The target is pseudaminic acid cytidylyltransferase from Campylobacter.

Target sequence: MRSICVIPARGGSKRIPHKNIVDFFGKPLISYAIQTAKKAEIFDEIIVSTDDEDIANISIKYGANVPNLRPKELSDDFTSSDEVEDFVVKEFIKQGQYFDISCQLYATAVLLKPQFLKLGYKALLNDKNLQYSLGVCEFPSTIFRSFELIDDKCKMFYPNHYLTRSQDLPKAYFDAGQFCFRRLNIPREINVFDKCTKAIILPRELVCDIDTMQDLEFAKKLYAISIKDKND

Starting nanobody, numbered sequentially along the chain: QVQLVESGGGVVQPGRSLRLSCAASGFPFRYSDMGWYRQAPGKQRELVASIDFIDGKTNYADSVKGRFTISRDNSKNTMYLQMNSLKPEDTAVYYCAKDFSLGRKKEDYWGQGTQVTVSS

The predicted pose of the binder on its target:
């Protein structure tokens, strides 16, 4: 089994300038995802896909491979992570290198532990019928008693659950925005949130999707707590 | 835009010292490997000294070991080259460079250079 980790990391970021290399406790942000992927010891290749030379050079210094800079047409706001993954795998195939499993790993996965990458990988090894394994997180409260606001007034999405106890409702999960493993060399299933996917449940304190400066500050707080817990 | 501005060159007698500076902007200086190259008339550019950003490890060309010291100040985005015991063969244009490893385009990562002339 040959496996590839793809970390999409474009240079353009609107809300956090150069987000993927912003300082995070003395190291560039992307270094944490790279080092976690290395420590998992499950990948034959760890690729950072970027259009930015500084991100490329930093990523190489931390042990990722950057064979080529990503073309401009695959580096805009509308290019999906799936398109980036396909581009990277295709470039290796052109060089006669083939993979059985890929992992899309978020450049912002600063809290992720290697053991969860190992679980995601093993899930695909242990069940040939699975196409994906996905890092997920449990919602902190039931979604079946949720509501929208219309002119600052509540409207339940599911009014018939107003009197239903939370413990009598199913638990709900969301895509944690950390990683997704995919079985290669079969047609891509469009809907990842279905029975072709095994969920890898992540602890809430290890999940932060970094998009805004507020998210970054929150991630710093969670990281600082995780260091204290490890020392204690 | 990447900008590298060298300074501190001049004309000195053999055995004297000079300190070169490279002011950097337009890139994440603290996360970049930095180096000094030199080019004498009619010769190719050669690496003189380099400094790694992760552990600060330095490397020197054999011709300058023990005489030259590379350093950096991340708070000022500035790299230095202390050149002691200068010899006539050290006469060259000295260039500041960033991220010179890994096959990146060299022209995009060089300064204008500063002339060092060692003569009687």
């Amino acid at each position: 089994m040959r496996s590839i980790c793809v970390i999409p990391a474009r240079g353009g970021s609107k809300r956090i300038p150069h987000k993927n290399i912003v300082d995070f406790f003395g190291k560039p942000l992307i270094s944490y995802a790279i080092q976690t992927a290395k420590k998992a010891e499950i990948f034959d290749e760890i690729i950072v896909s970027t259009d930015d030379e500084d991100i490329a050079n930093i990523s190489i210094k931390y042990g990722a491979n950057v064979p080529n800079l990503r073309p401009k047409e695959l580096s805009d706001d509308f290019t999906s992570s799936d398109e980036v993954e396909d581009f990277v795998v295709k470039e290796f195939i052109k060089q006669g290198q083939y993979f059985d499993i890929s992992c899309q790993l978020y450049a912002t996965a600063v809290l992720l532990k290697p053991q969860f990458l190992k679980l995601g990988y093993k899930a695909l090894l242990n069940d040939k019928n699975l196409q994906y394994s996905l890092g997920v997180c449990e919602f902190p409260s039931t979604i079946f008693r949720s509501f929208e606001l219309i002119d600052d007034k509540c409207k339940m999405f599911y009014p018939n659950h107003y009197l239903t106890r939370s413990q009598d409702l199913p638990k709900a999960y969301f895509d944690a925005g950390q990683f997704c493993f995919r079985r290669l060399n079969i047609p891509r299933e469009i809907n990842v949130f279905d029975k072709c996917t095994k969920a890898i449940i992540l602890p809430r304190e290890l999940v932060c999707d970094i998009d805004t400066m507020q998210d970054l500050e929150f991630a710093k707080k969670l990281y600082a707590i995780s260091i204290k817990d490890k020392n204690d | 835009q990447v900008q590298l501005v060298e300074s501190g060159g001049g004309v000195v007698q053999p055995g004297r010292s000079l300190r070169l500076s490279c002011a950097a902007s337009g890139f994440p200086f603290r996360y970049s490997d930095m180096g000094w190259y030199r080019q004498a008339p009619g010769k190719q550019r050669e690496l003189v000294a380099s400094i790694d950003f992760i552990d600060g490890k330095t490397n020197y060309a054999d011709s300058v070991k023990g005489r030259f010291t590379i350093s950096r100040d991340n708070s000022k985005n500035t790299m230095y080259l202390q050149m002691n015991s200068l010899k006539p063969e050290d006469t060259a244009v000295y260039y500041c460079a960033k991220d010179f490893s890994l096959g990146r385009k060299k022209e995009d990562y060089w300064g204008q250079g500063t002339q060092v002339t060692v003569s009687s």

Nothing here is measured in a lab: every structure and outcome is a computed prediction.

## Candidate 1: Phe53→Leu and Asp99→Thr

With Phe53→Leu in CDR2 and Asp99→Thr in CDR3, the nanobody is a far poorer predicted binder, so the starting design remains the running best. There, Phe53 rests against the target's helical Lys61 and Tyr62, while Asp99 hydrogen-bonds to target Asn57 and lies near the like-charged target Asp54. The variant cannot be placed reliably on the target. Losing the broad aromatic ring may be costly, but the two replacements cannot be judged separately.

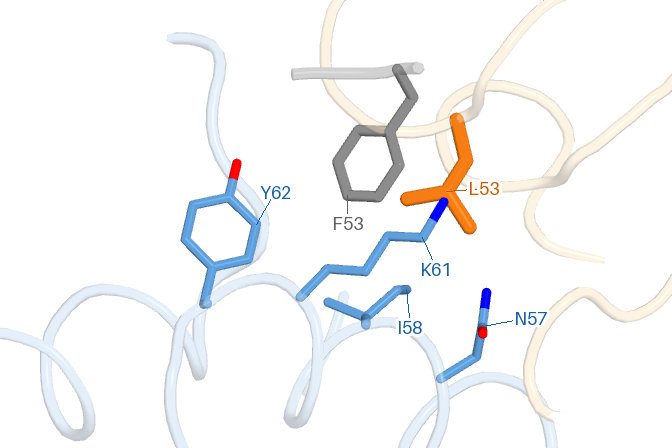
Phe53→Leu beside target Asn57, Ile58, Lys61 and Tyr62, with the old side chain gray, the new one orange and target residues blue. Each close-up shows one of several predicted models, with close polar atoms joined by dashes; the text counts only contacts that most of the models share.

## Candidate 2: Tyr31→Pro

Tyr31→Pro, in CDR1, comes out far behind in the prediction and is dropped. The tyrosine hydrogen-bonds to target Asp23 and lies against target Lys27, Pro28 and Ile58, spanning a loop and a helix. With proline, no dependable binding arrangement emerges. Its small ring probably cannot cover the same surface, and it may also distort the CDR1 backbone.

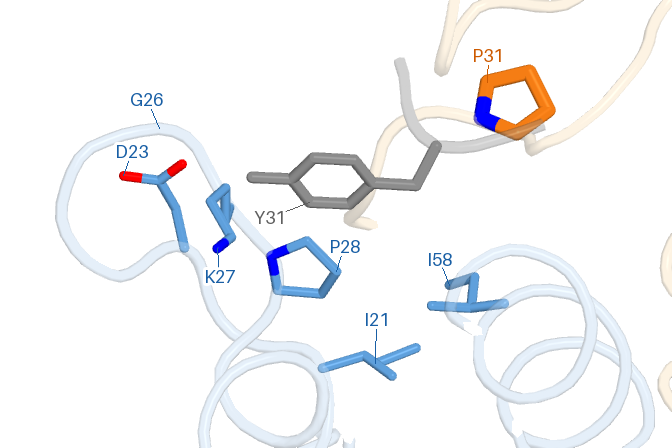
Tyr31→Pro, laid onto the earlier design's pose, near target Asp23, Lys27, Pro28 and Ile58.

## Candidate 3: Arg104→Lys

After Arg104→Lys in CDR3, the modelled interface deteriorates, and the running best is unchanged. Arginine hydrogen-bonds to target Asn57, whereas lysine only grazes that residue and target Glu53. Both side chains are positive, so in this setting the longer reach and hydrogen-bonding geometry of arginine seem to offer something that charge alone does not.

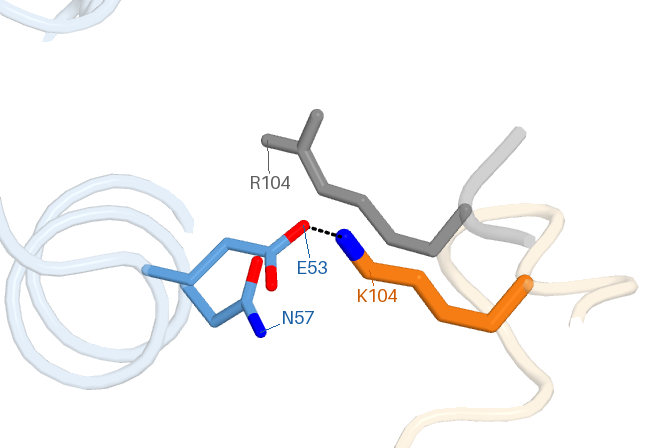
Arg104→Lys near target Glu53 and Asn57, with the old binder laid onto the new pose.

## Candidate 4: Tyr109→Phe

Tyr109→Phe in CDR3 leaves the prediction about level and is not adopted. Tyrosine touches target Glu53 and hydrogen-bonds to it, while phenylalanine, lacking the hydroxyl, makes no lasting contact. Meanwhile, the binder's Arg104 gains a salt bridge to the same glutamate, which may offset the loss. An unchanged outcome can thus hide an exchange of contacts.

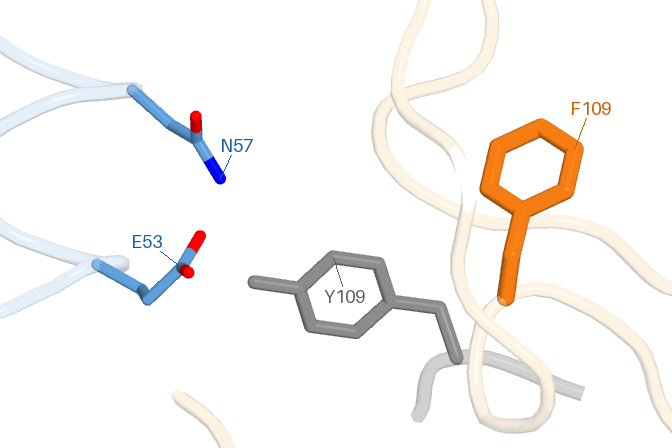
Tyr109→Phe with target Glu53 and Asn57.

## Candidate 5: Tyr31→Phe, Ile54→Leu, Ser101→Leu and Arg104→Gly

Combining Tyr31→Phe, Ile54→Leu, Ser101→Leu and Arg104→Gly gives a much poorer predicted binder, and the set is discarded. It removes the groups through which Tyr31 and Arg104 hydrogen-bond to target Asp23 and Asn57. It also reshapes the binder's Ile54, which leans on target Lys61 and Tyr62, and adds bulk at Ser101, which has no stable target contact. The variant's position is too uncertain to read new contacts from, and no single replacement can be blamed.

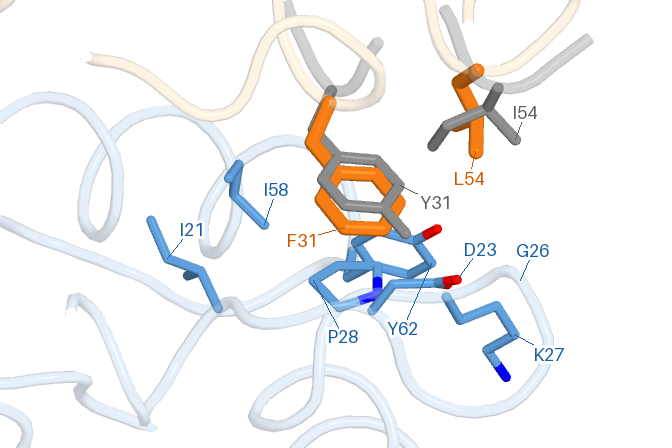
Tyr31→Phe and Ile54→Leu among target residues including Asp23, Pro28, Ile58 and Tyr62.

## Candidate 6: Tyr31→Arg

With Tyr31→Arg, the modelled interface deteriorates sharply, so tyrosine stays. Arginine could in principle pair with target Asp23, yet the prediction finds no convincing way to dock the variant. Taken with the proline result, this suggests that the patch around target Lys27, Pro28 and Ile58 favors a flat aromatic ring.

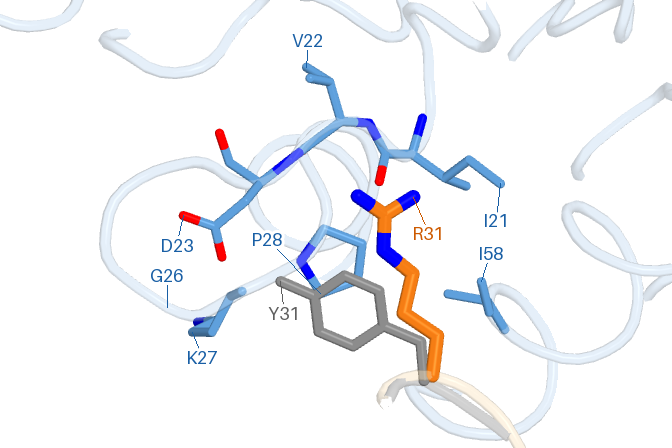
Tyr31→Arg, laid onto the earlier design's pose, near target Asp23, Lys27, Pro28 and Ile58.

## Candidate 7: Phe53→Asp and Asp99→His

The pair Phe53→Asp and Asp99→His falls far behind the running best in the prediction and is set aside. Aspartate might seem a good partner for target Lys61, but it gives up the ring that covers both that lysine and target Tyr62. Histidine simultaneously alters the contact with target Asn57. No trustworthy pose results, so lost packing at binder position 53 is a plausible but unproven cause.

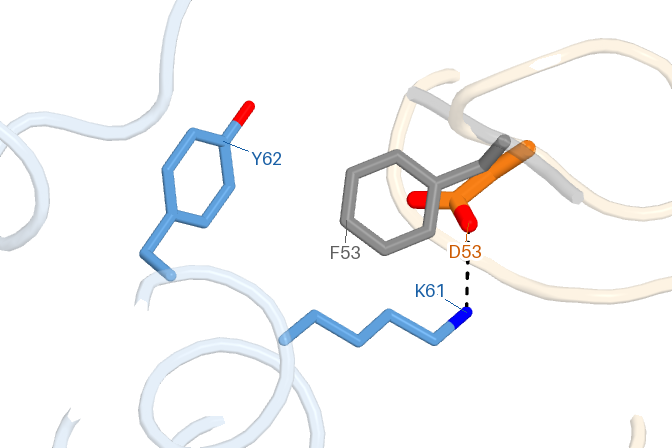
Phe53→Asp facing target Lys61 and Tyr62.

## Candidate 8: Glu107→Lys

Glu107→Lys in CDR3 makes a better predicted binder, which becomes the running best. Neither side chain holds a steady contact with the target here, so contacts do not explain the gain. One possibility is longer-range electrostatics: CDR3 faces the acidic target residues Glu53 and Asp54, and exchanging a negative charge for a positive one could suit that surface.

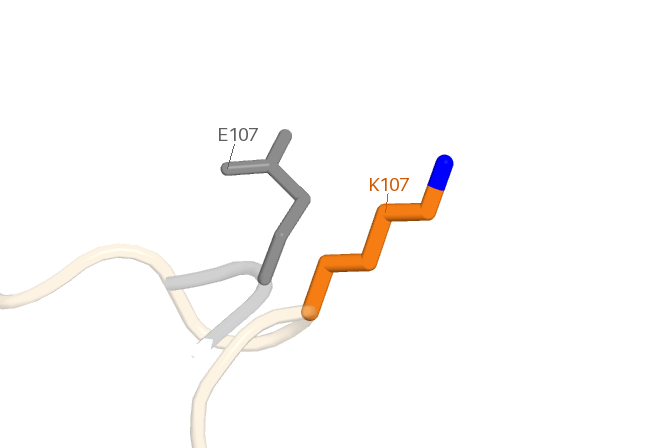
Glu107→Lys, with no target residue close enough to be drawn.

## Candidate 9: Asp99→Leu

Asp99→Leu roughly ties with the running best in the prediction and is not carried forward. Leucine removes the negative charge near target Asp54, but also gives up the hydrogen bond and packing with target Asn57, and finds no regular partner itself. The pose shifts: the binder's Phe100 now meets target Glu53 and Asn57, while its Leu102 moves from target Asn57 to Leu69. Gains and losses may cancel, and aspartate appears dispensable here.

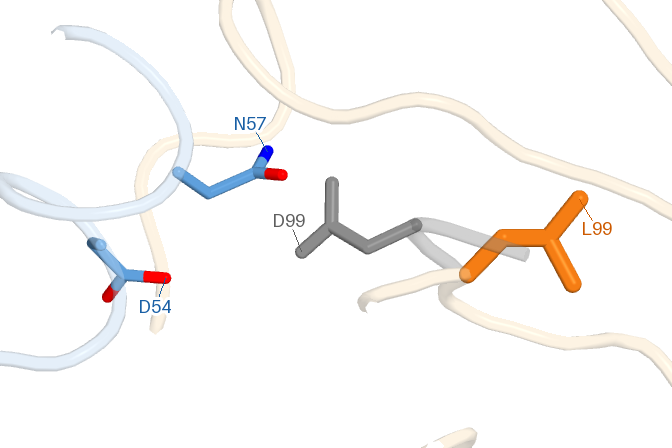
Asp99→Leu near target Asp54 and Asn57.

## Candidate 10: Phe53→Met and Arg104→Ser

Together, Phe53→Met and Arg104→Ser yield a far poorer predicted binder, and neither is kept. The variant has no well-defined placement. In the running best, Arg104 only brushes target Glu53, Ala56 and Asn57, whereas Phe53 sits against target Lys61 and Tyr62. That makes the exchange of a rigid ring for flexible methionine the likelier cause, although this pair does not isolate it.

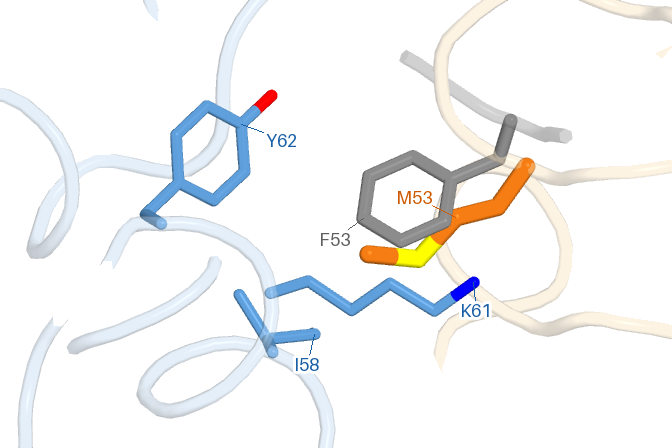
Phe53→Met beside target Ile58, Lys61 and Tyr62.

## Candidate 11: Arg30→Lys, Tyr31→Phe, Asp99→Ile and Phe100→Leu

With Arg30→Lys, Tyr31→Phe, Asp99→Ile and Phe100→Leu, the modelled interface improves, and all four join Lys107 in the running best. In CDR1, Lys30 preserves the salt bridge to target Asp23. Phe31 loses the hydrogen bond to that aspartate but still lies against target Asp23, Lys27, Pro28 and Ile58, and now Gly26 too. The ring therefore seems to matter more than the hydroxyl.

In CDR3, Ile99 removes the like charge near target Asp54 and only skims target Asn57. Leu100 settles against target Glu53 and Asn57, whereas Phe100 has no consistent contact in the preceding running best. Elsewhere, the binder's Phe53 reaches target Ile58, Ser101 gains a backbone hydrogen bond to target Asn57, and Leu102 meets target Ala56. A closer fit along the helix may explain the gain, but the credit belongs to the set.

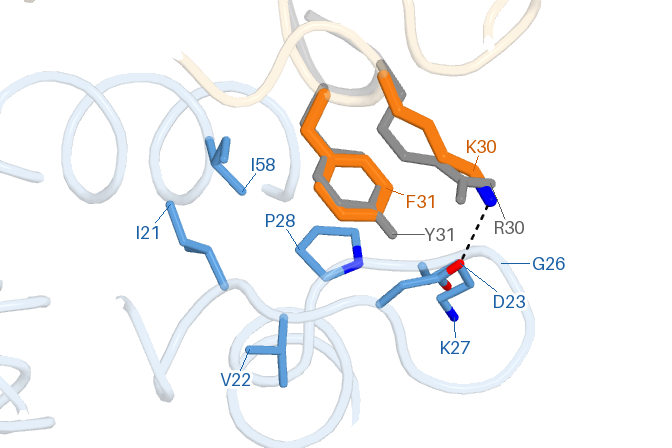
Tyr31→Phe and Arg30→Lys near target Asp23, Gly26, Lys27, Pro28 and Ile58.

## Candidate 12: Arg104→Gly

On its own, Arg104→Gly comes out ahead in the prediction and is carried forward. By now the arginine has no persistent target contact, and glycine makes none either, so the contacts offer no explanation. Shedding an unused side chain or freeing the backbone may help CDR3 settle. Unlike in candidate 3, there is no longer a hydrogen bond to target Asn57 to lose, which suggests that this residue's value depends on its surroundings.

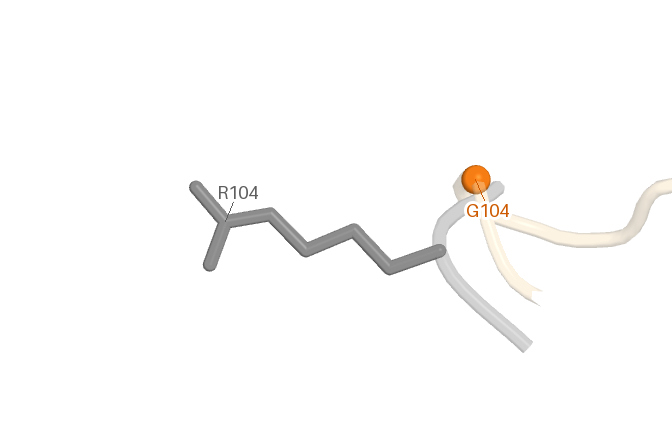
Arg104→Gly, with no target residue near enough to show.

## Candidate 13: Gly103→Pro and Asp108→Tyr

Adding Gly103→Pro and Asp108→Tyr in CDR3 produces a better predicted binder and a new running best. Gly103 makes only glancing contact with target Ile60, whereas proline nestles against the target loop of Val66, Pro67 and Asn68. The binder's Leu102 loses its packing with target Ala56 and Asn57, and position 108 has no settled contact before or after. Proline's added surface and stiffer backbone are a reasonable explanation, but removing the negative charge at position 108 could also contribute.

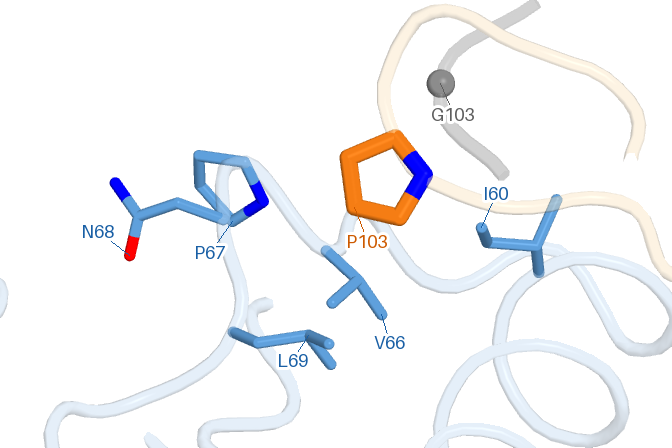
Gly103→Pro with target Ile60, Val66, Pro67, Asn68 and Leu69.

## Candidate 14: Ser101→Glu

Ser101→Glu leaves the modelled interface essentially unchanged, and serine is retained. Both residues make a backbone hydrogen bond to target Asn57. A bond made through the main chain can survive a change of side chain, which probably explains the tolerance.

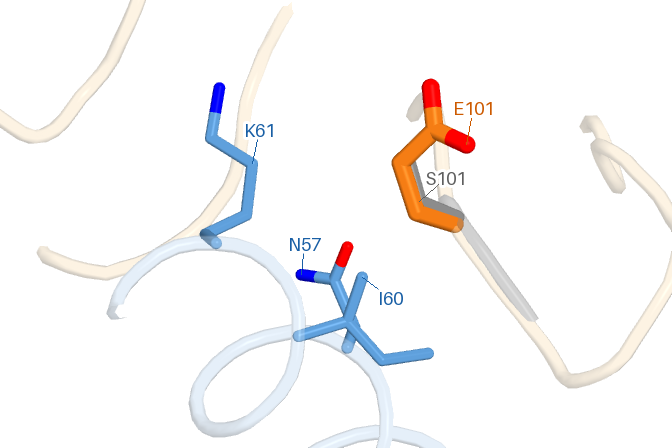
Ser101→Glu near target Asn57, Ile60 and Lys61.

## The resulting design

Candidate 13 is the best overall, a far better predicted binder than the start, with a confidently modelled interface. It carries Arg30→Lys, Tyr31→Phe, Asp99→Ile, Phe100→Leu, Gly103→Pro, Arg104→Gly, Glu107→Lys and Asp108→Tyr.

Final sequence: QVQLVESGGGVVQPGRSLRLSCAASGFPFKFSDMGWYRQAPGKQRELVASIDFIDGKTNYADSVKGRFTISRDNSKNTMYLQMNSLKPEDTAVYYCAKILSLPGKKKYYWGQGTQVTVSS

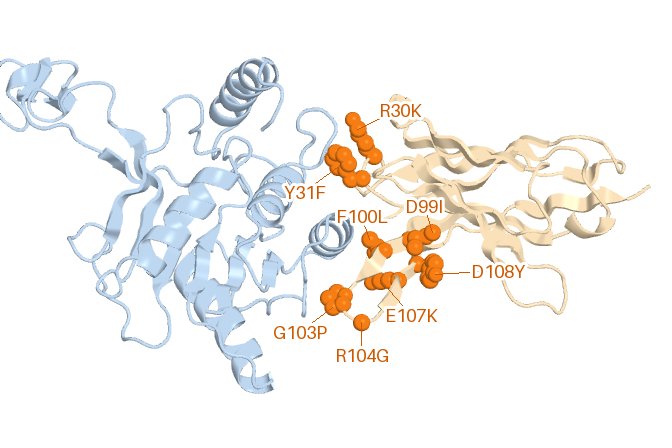
The whole final complex, with the target pale blue, the binder pale orange and side chains that differ from the start as orange spheres.

## What the predictions favor

The predictions favor aromatic rings at two binder positions. Phenylalanine or tyrosine at 31 covers the patch around target Pro28 and Ile58. Phenylalanine at 53, alongside the binder's Ile54, covers target Lys61 and Tyr62.

Complementary charges surround these rings. A positive residue at binder position 30 pairs with target Asp23, the binder's Asp33 and Asp52 with target Lys61, and its Lys98 with target Asp54. In the final model, Lys107 also forms a salt bridge with target Glu53, to which Tyr109 hydrogen-bonds.

The favored CDR3 has leucines at 100 and 102 against the target helix, a backbone hydrogen bond from 101 to target Asn57, and proline at 103 against the loop around target Pro67. Glycine is preferred at 104 once arginine there has lost its partner.

The predictions argue against proline or arginine at binder position 31, glutamate at 107, and lysine in place of a hydrogen-bonded Arg104. Giving up the ring at 53 also looks risky: every candidate that does so falls far behind, though each carries a second replacement.